# Nanobody substitutions against an Odoribacter DUF1573 domain-containing protein

The binder, a nanobody, covered a face of the target where exposed aromatic side chains sit among serines and a glutamine, flanked by a loop carrying both acidic and basic residues. The target was a DUF1573 domain-containing protein from Odoribacter, and the sequence used may be only one of its domains. Every structure and outcome below was computed; none has been tested at the bench.

Target sequence: MYTLLIDELSSEYPATLETGKGRMNFKKTALDAGKLALNSEYEFNFEFENTGEEPVIITFVSSTCGCAKPEWSKKPILPHEKGVIKVRFHAEKYGNFVRSVFVQSTAQNFVEQLLLRGHVPFNHSNQ

Starting nanobody sequence: EVQLVESGGGLVQAGGSLRLSCAASGRILRINVAGWFRQAPGKERTFVARIEWESGSTYYADSVKGRFTISRDNAKNTVYLQMNSLKPEDTAIYYCAALVQDSDGEFGLYWGQGTQVTVSS

Folding the sequences together gives this model.
Amino acid sequence: MYTLLIDELSSEYPATLETGKGRMNFKKTALDAGKLALNSEYEFNFEFENTGEEPVIITFVSSTCGCAKPEWSKKPILPHEKGVIKVRFHAEKYGNFVRSVFVQSTAQNFVEQLLLRGHVPFNHSNQ
Amino acid sequence: EVQLVESGGGLVQAGGSLRLSCAASGRILRINVAGWFRQAPGKERTFVARIEWESGSTYYADSVKGRFTISRDNAKNTVYLQMNSLKPEDTAIYYCAALVQDSDGEFGLYWGQGTQVTVSS
Repeated sequence: MYTLLIDELSSEYPATLETGKGRMNFKKTALDAGKLALNSEYEFNFEFENTGEEPVIITFVSSTCGCAKPEWSKKPILPHEKGVIKVRFHAEKYGNFVRSVFVQSTAQNFVEQLLLRGHVPFNHSNQ
Repeated sequence: EVQLVESGGGLVQAGGSLRLSCAASGRILRINVAGWFRQAPGKERTFVARIEWESGSTYYADSVKGRFTISRDNAKNTVYLQMNSLKPEDTAIYYCAALVQDSDGEFGLYWGQGTQVTVSS
């Protein structure tokens, strides 16, 4: 059972947790997926480190479309600890795409925008 | 489409006050979180304050804590920044930003155009 860690955090960490001195530092904020196959499912990872002085809790992750479904840990990311935002992408349409993923957290820069781009080439197979 | 428009910037002497407003308009289902950032000449844009819309929880950069107050008016889709005890180092372009769910249920991160705040002496 993944218990809400806010209670554990408040008992083990300074009372200034609401100050947001955590900092999400993403290795890359944009990923180029290249060529993707139509009707296929892919997983993309946006890796980060908490380079701040306080724990970071990711409170919500959203995307510009339902074709990109983010997954993230609800546990605090401690100072210098690493984390990942996973994005499950279903390639439903031909063509070039750019999708945004928005990461809301207790970190100092309250919302991070991540970009996933690529293209699904038109294939004439099985006419 | 959602737009954010700031107002209330200007020239003020040190020790003075200004109130910034940021009005969100368009096809809005809800605002998730809104905040203020600032960019001084030759510097990167930095966080100032944020407010989580539903809970009203607020959050401030250390440099402005105790002097600035962020608030919101849910009926007007507007976020405010009351800036008191202004210092010359507060001089910057102030930007608002909001994570908004539109009427179609889609999320977007929107930025305003910026409003200049200049604190003299």

Residues are numbered sequentially along each chain, not by an antibody scheme. In the starting model, binder Phe37, Phe47 and Ala97 packed against target Phe110, and Val33 touched both Phe110 and Gln104. Binder Leu99 and Leu109 lay on target Phe102, and Phe107 on Phe60 and Ser62. Binder Arg50 hydrogen-bonded to the target backbone at Ser105, Thr106 and Ala107. At the edge, binder Tyr59 packed along Glu18, Thr19, Gly20 and Thr106, while Asp62 formed a salt bridge with Lys21. This was the first baseline.

## G35L

The first design changed one residue in CDR1. Binder Gly35 sat under the aromatic cluster, making only marginal contact with target Phe110. Due to G35L, the interaction was predicted to be severely undermined, and the baseline stayed as it was. The model settled on no reliable placement for Leu35, so no new contacts can be described. A likely reason is size: leucine brings bulk to a spot where glycine had none.

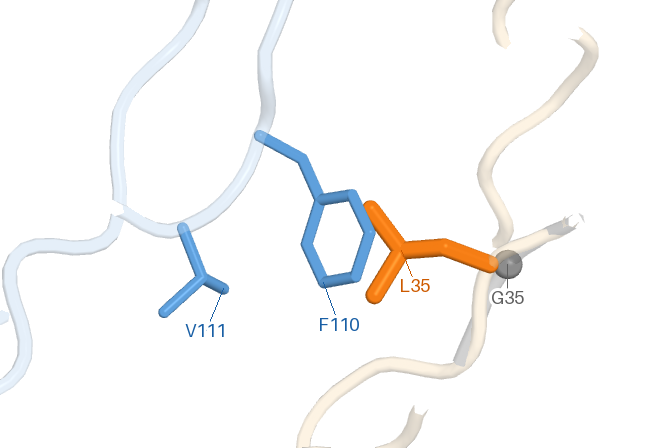
Close-up of G35L laid onto the earlier design's pose, with the old residue gray, the new side chain orange, and target Phe110 and Val111 blue. These views use one predicted model apiece and draw its polar contacts as dashes; a bond that most other predictions lack is treated as absent in the text.

## G35R and G108E

This design paired G35R in CDR1 with G108E in CDR3. Gly35 grazed target Phe110, and Gly108 grazed target Phe102. Carrying both substitutions, the binder was predicted to be heavily impaired in binding in relation to the baseline, which was kept. Neither new side chain had a trustworthy position. Both substitutions put a large, charged group beside an aromatic target residue, which probably suits neither site, but the pair cannot show which did more harm.

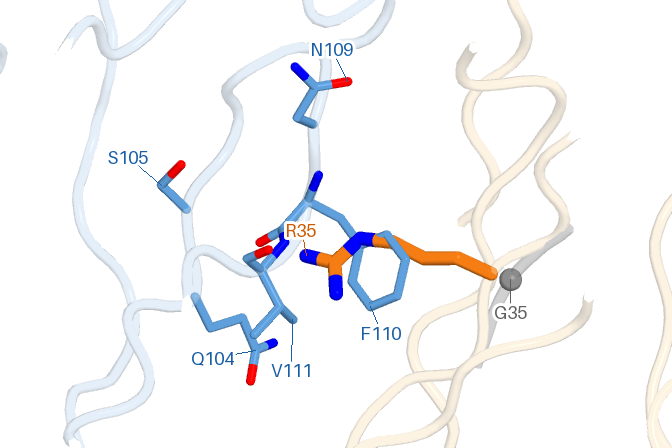
Close-up of G35R laid onto the earlier design's pose, with target Gln104, Ser105, Asn109, Phe110 and Val111 drawn.

## R50T and Y59E

Two CDR2 residues changed together. Arg50 reached the target backbone at Ser105, Thr106 and Ala107 with hydrogen bonds and packed on Thr106 and Phe110. Tyr59 lay across Glu18, Thr19, Gly20 and Thr106. With R50T and Y59E in place, predicted binding fell sharply, and neither was carried forward. The new contacts could not be placed with confidence. Threonine is much shorter than arginine and uncharged, so it probably could not replace that hydrogen bonding; the share due to Y59E is unknown.

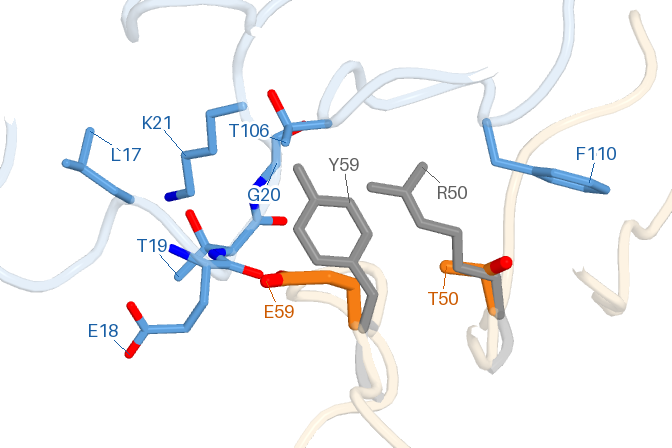
Close-up of R50T and Y59E laid onto the earlier design's pose, with target residues including Glu18, Thr19, Lys21, Thr106 and Phe110 drawn.

## F107Y and G108F

Here two neighbors in CDR3 were substituted. Phe107 packed on target Phe60 and Ser62, while Gly108 only brushed Phe102. According to the prediction, the F107Y and G108F variant bound the target worse than the baseline, which remained in use. No dependable contacts emerged for either new residue. Phe108 added a bulky ring where glycine had been, a plausible source of crowding, though this design alone could not separate it from the tyrosine beside it.

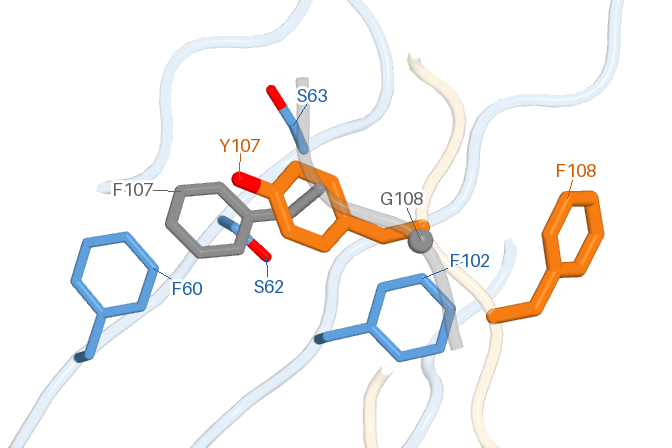
Close-up of F107Y and G108F, with target Phe60, Ser62, Ser63 and Phe102 drawn.

## N32G, Y59S and A97V

Three CDRs were touched at once. Asn32 in CDR1 had slight contact with target Phe60 and Gln104; Tyr59 in CDR2 packed on Glu18, Thr19, Gly20 and Thr106; Ala97 in CDR3 packed on Phe110. Once N32G, Y59S and A97V were in the sequence, affinity was predicted to be about unchanged, and the baseline was retained. The pose shifted. Gly32 kept a faint touch on Gln104, Ser59 held no steady contact, and Val97 still packed on Phe110. The contacts do not explain why losing the tyrosine's packing cost so little.

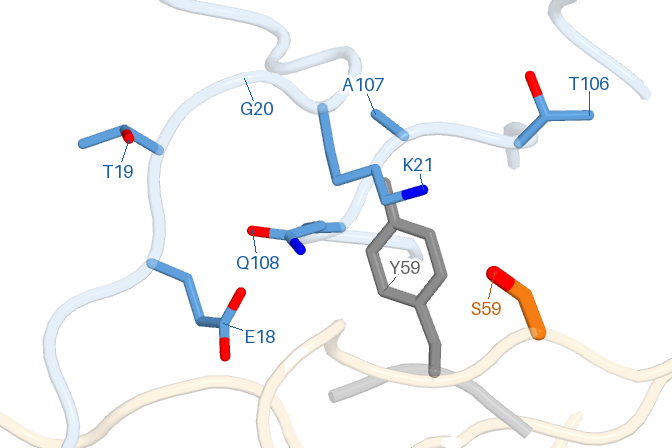
Close-up of Y59S, with target residues including Glu18, Thr19, Lys21, Thr106 and Gln108 drawn.

## N32R and E106T

This design combined a CDR1 and a CDR3 substitution. Asn32 lightly touched target Phe60 and Gln104, and Glu106 lightly touched Thr64 and Cys65. Introducing N32R and E106T into the binder increased its predicted affinity for the target, and both became part of the baseline. Arg32 packed on Phe60 and hydrogen-bonded to Gln104, while Thr106 packed on Thr64. Binder Arg50 lost its hydrogen bond to the Ser105 backbone. Arginine's longer, polar side chain may account for the firmer contacts at position 32, but the two substitutions were not tested apart.

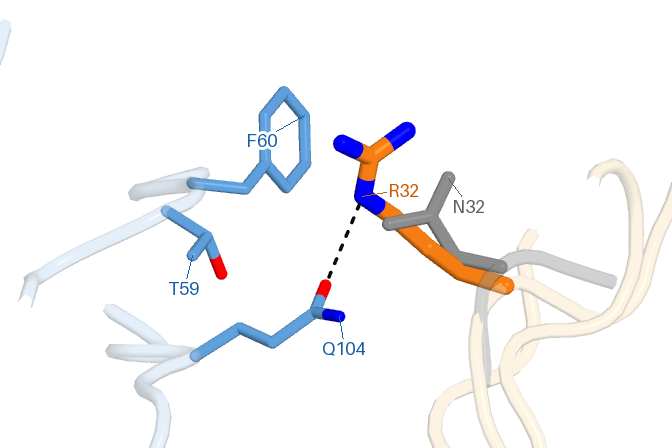
Close-up of N32R, with target Thr59, Phe60 and Gln104 drawn.

## F107Y

A single CDR3 substitution followed, on the baseline with Arg32 and Thr106. Phe107 packed on target Phe60, Ser62 and Phe102. Due to F107Y, the interaction was predicted to be reinforced, and Tyr107 was carried forward. The new residue still packed on Phe60 and Ser62 but no longer on Phe102. Tyrosine keeps the aromatic ring and adds a polar hydroxyl, which may suit a surface containing serines. No new hydrogen bond appeared, however, so the contacts only partly explain the gain. The result also suggests that G108F was the weaker half of the earlier pair, although the baselines differed.

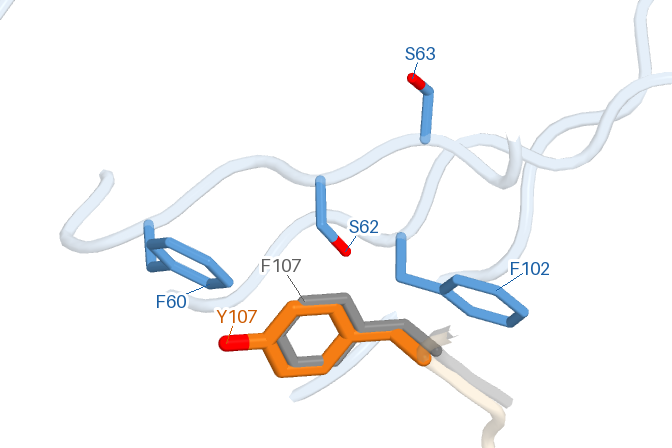
Close-up of F107Y, with target Phe60, Ser62, Ser63 and Phe102 drawn.

## L99P and T106I

Both substitutions fell in CDR3. Leu99 packed on target Phe102, Gln104 and Val111, and Thr106 made light contact with Thr64. Carrying L99P and T106I, the binder was predicted to be far weaker than the baseline, so Leu99 and Thr106 were kept. The model adopted a different pose: Pro99 packed on Gln104 and Phe110, and Ile106 had only a weak contact with Thr3. Proline's smaller side chain probably gave up hydrophobic contact that leucine had made with Phe102 and Val111, but the effects of the two changes remain tangled.

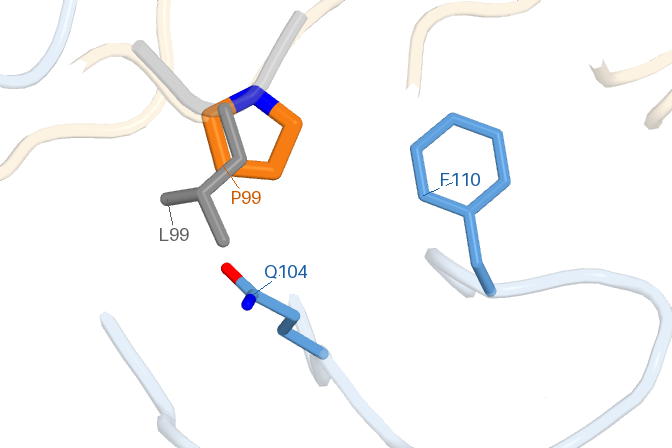
Close-up of L99P with the old binder laid onto the new pose, and target Gln104 and Phe110 drawn.

## V33I and Y107F

This design altered CDR1 and returned position 107 to phenylalanine. Val33 packed on target Gln104 and Phe110; Tyr107 packed on Phe60 and Ser62. With V33I and Y107F in place, predicted binding fell, and the baseline was left alone. The pose shifted, yet Ile33 held the same two contacts and Phe107 added Phe102 to its own. More aromatic contact therefore did not bring a better prediction. Loss of the tyrosine's polar group is one possible reason, with the larger Ile33 an unresolved second.

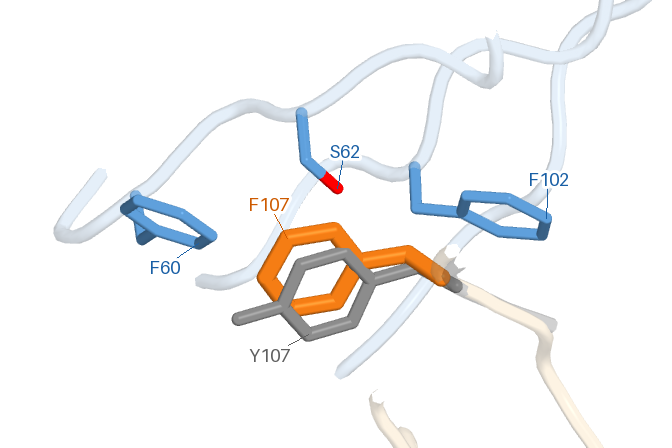
Close-up of Y107F, with target Phe60, Ser62 and Phe102 drawn.

## G35K, R50F and Y59R

One CDR1 and two CDR2 residues changed. Gly35 skimmed target Phe110. Arg50 hydrogen-bonded to the backbone of Thr106 and Ala107 and packed on Thr106 and Phe110, while Tyr59 packed on Glu18. According to the prediction, the G35K, R50F and Y59R variant bound the target far worse than the baseline, and none of the three was kept. No new contact could be assigned with confidence. Phenylalanine's side chain cannot form arginine's hydrogen bonds, a likely part of the loss, though Lys35 and Arg59 may have contributed.

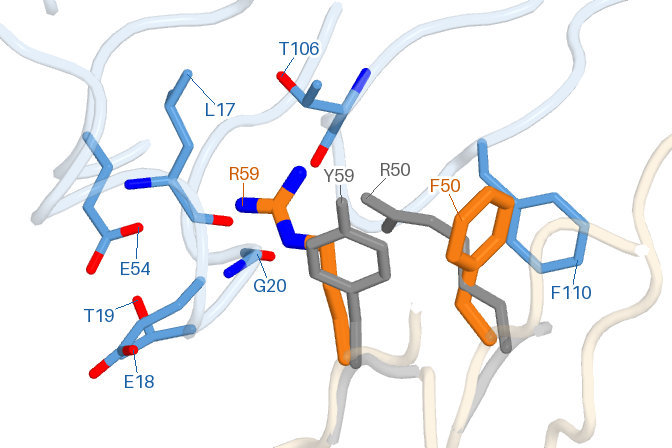
Close-up of R50F and Y59R laid onto the earlier design's pose, with target residues including Glu18, Thr19, Thr106 and Phe110 drawn.

## Y107F and G108N

Two adjacent CDR3 residues were substituted. Tyr107 packed on target Phe60 and Ser62, and Gly108 barely met Phe102. Once Y107F and G108N were in the sequence, affinity was predicted to be lower, so Tyr107 and Gly108 stayed. Phe107 preserved the old packing and Asn108 gained contact with Phe102, but binder Arg50 lost its hydrogen bond to the Thr106 backbone. That lost polar contact may have outweighed the added packing; which substitution caused it is unclear.

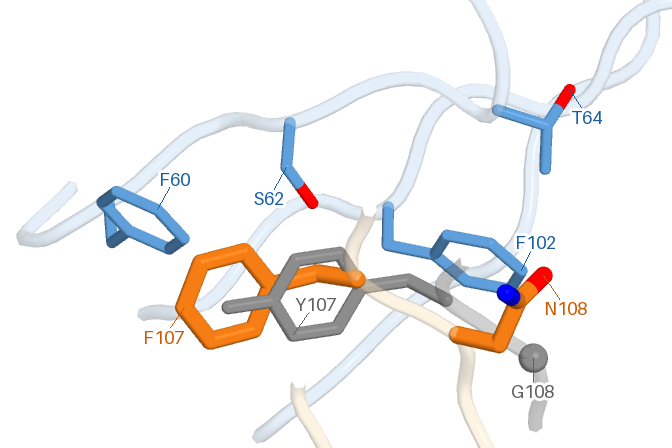
Close-up of Y107F and G108N, with target Phe60, Ser62, Thr64 and Phe102 drawn.

## R32V, G35L and L99Y

Two CDR1 residues and one CDR3 residue changed. Arg32 packed on target Phe60 and hydrogen-bonded to Gln104; Gly35 lay at the margin of Phe110; Leu99 packed on Phe102, Gln104 and Val111. Introducing R32V, G35L and L99Y into the binder greatly decreased its predicted affinity for the target, and the baseline was unchanged. None of the new residues had a reliable pose. G35L had been strongly unfavorable by itself, so its bulk probably mattered here too, leaving the effects of Val32 and Tyr99 unresolved.

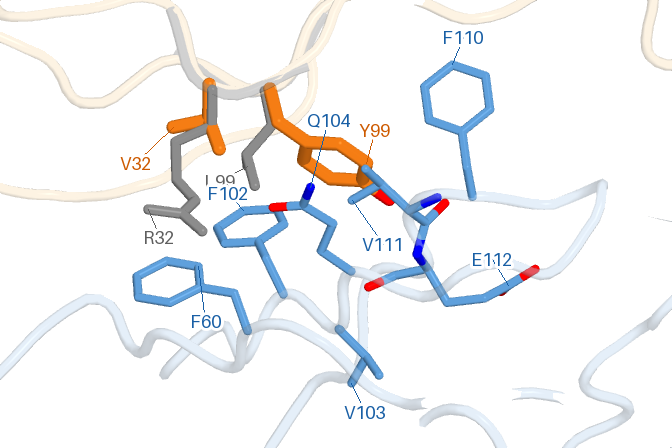
Close-up of R32V and L99Y laid onto the earlier design's pose, with target residues including Phe60, Phe102, Gln104, Phe110 and Val111 drawn.

## E52D, S57I and Y107S

Two CDR2 substitutions joined one in CDR3. Glu52 and Ser57 had no steady target contact, whereas Tyr107 packed on target Phe60 and Ser62. Due to E52D, S57I and Y107S, the interaction was predicted to be reinforced, and all three entered the baseline. The pose shifted: Asp52 came lightly against Gln104 and Ser105, Ile57 packed on Tyr13, and Ser107 hydrogen-bonded to Ser62 and paired backbone to backbone with Ser63. Binder Arg50 exchanged its Thr106 contacts for hydrogen bonds to the backbone of Ser105 and Asn109. The small, polar serine plausibly suits its serine neighbors, but the gain belongs to the group.

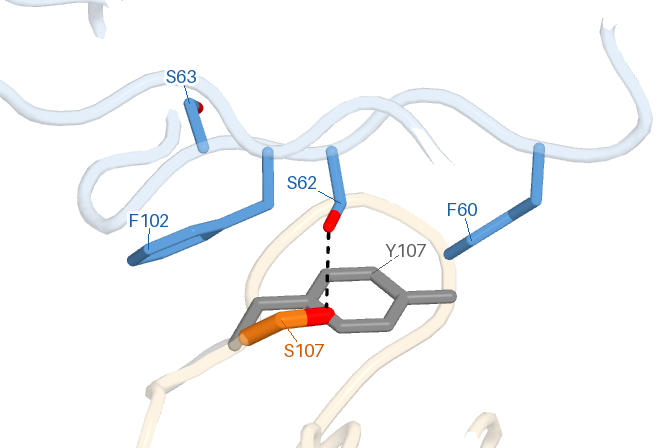
Close-up of Y107S with the old binder laid onto the new pose, and target Phe60, Ser62, Ser63 and Phe102 drawn.

## A34M and Y59S

This design changed CDR1 and CDR2. Ala34 had a slight contact with target Phe110, and Tyr59 packed on Thr19 and Thr106. Carrying A34M and Y59S, the binder was predicted to be improved in binding in relation to the baseline, and it became the new one. Met34 still only grazed Phe110, and Ser59 lightly touched Thr19, Ala107, Gln108 and Asn109. Elsewhere, binder Phe47 packed on Gln108 and Asn109, and Thr58 gained a backbone hydrogen bond with Leu17, while Arg50 lost one to the Phe110 backbone. The smaller serine may have left room for these neighbors, though A34M was never isolated.

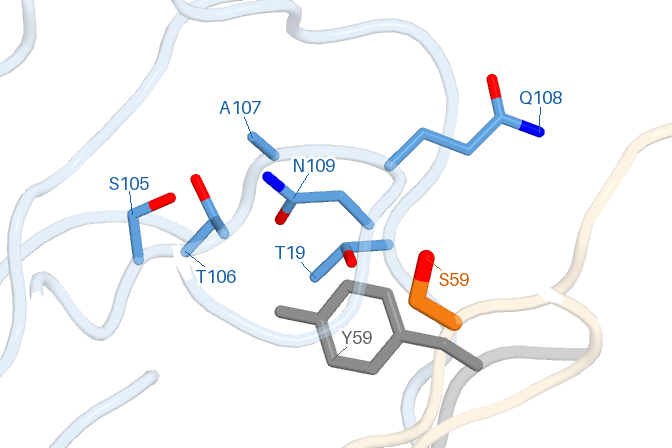
Close-up of Y59S, with target residues including Thr19, Thr106, Ala107, Gln108 and Asn109 drawn.

## S59T and G108R

CDR2 and CDR3 each took one substitution. Ser59 lightly touched target Thr19, Ala107, Gln108 and Asn109, and Gly108 made marginal contact with Phe102. With S59T and G108R in place, predicted binding dropped steeply, and both were left out. In a shifted pose, Thr59 packed on Gln108 and Arg108 found no steady partner. Binder Thr58 lost its backbone hydrogen bonds with Leu17 and Thr19, and Tyr60 lost its packing on Glu18. Arginine's bulk and charge may have been poorly suited to glycine's place, but the pair leaves the cause open.

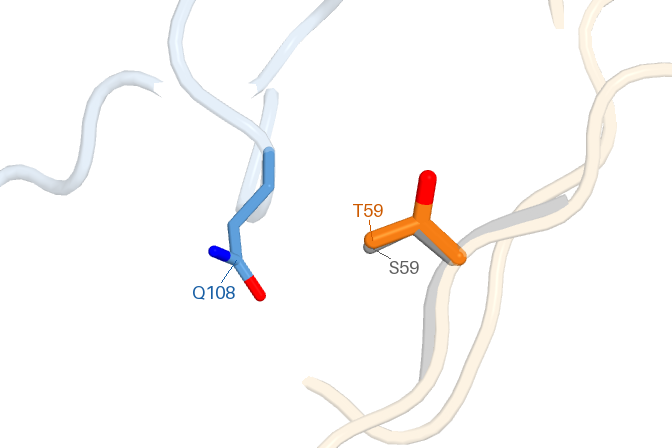
Close-up of S59T with the old binder laid onto the new pose, and target Gln108 drawn.

## The best design

The best design was the one completed by A34M and Y59S. Against the starting nanobody it carried N32R, A34M, E52D, S57I, Y59S, E106T and F107S, and it was predicted to bind far better.

Final nanobody sequence: EVQLVESGGGLVQAGGSLRLSCAASGRILRIRVMGWFRQAPGKERTFVARIDWESGITSYADSVKGRFTISRDNAKNTVYLQMNSLKPEDTAIYYCAALVQDSDGTSGLYWGQGTQVTVSS

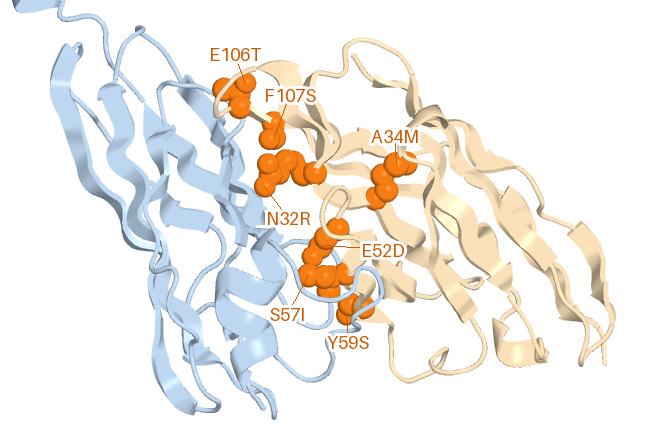
The whole final complex, with the target pale blue, the binder pale orange, and side chains that differ from the start shown as orange spheres.

## What this target wants from a binder

The predictions favor a hydrophobic center ringed by polar contacts. Binder Val33, Phe37, Phe47 and Ala97 cover target Phe110, while Leu99 and Leu109 cover Phe102. Leucine looks best kept at 99, since proline and tyrosine both appeared in much weaker designs, though always with other changes.

Position 50 favors arginine, which reaches the target backbone; threonine and phenylalanine both accompanied large losses. Arginine at 32 is favored for its contacts with Phe60 and Gln104, and threonine at 106 for packing near Thr64, with credit shared between them. At 107, tyrosine alone improved on phenylalanine, and serine later did well in a group, so a polar group there seems useful. Isoleucine at 57 may help by meeting Tyr13.

Position 59 does not appear to need its original tyrosine: serine was tolerated in one group and present in a better one. At the edge, Asp62 with Lys21 and Lys65 with Glu18 supply matching charges worth preserving.

The clearest thing to avoid is bulk at Gly35, where leucine alone was strongly unfavorable. Gly108 also seems best left as glycine, because every replacement came in a weaker design, though none was tried alone.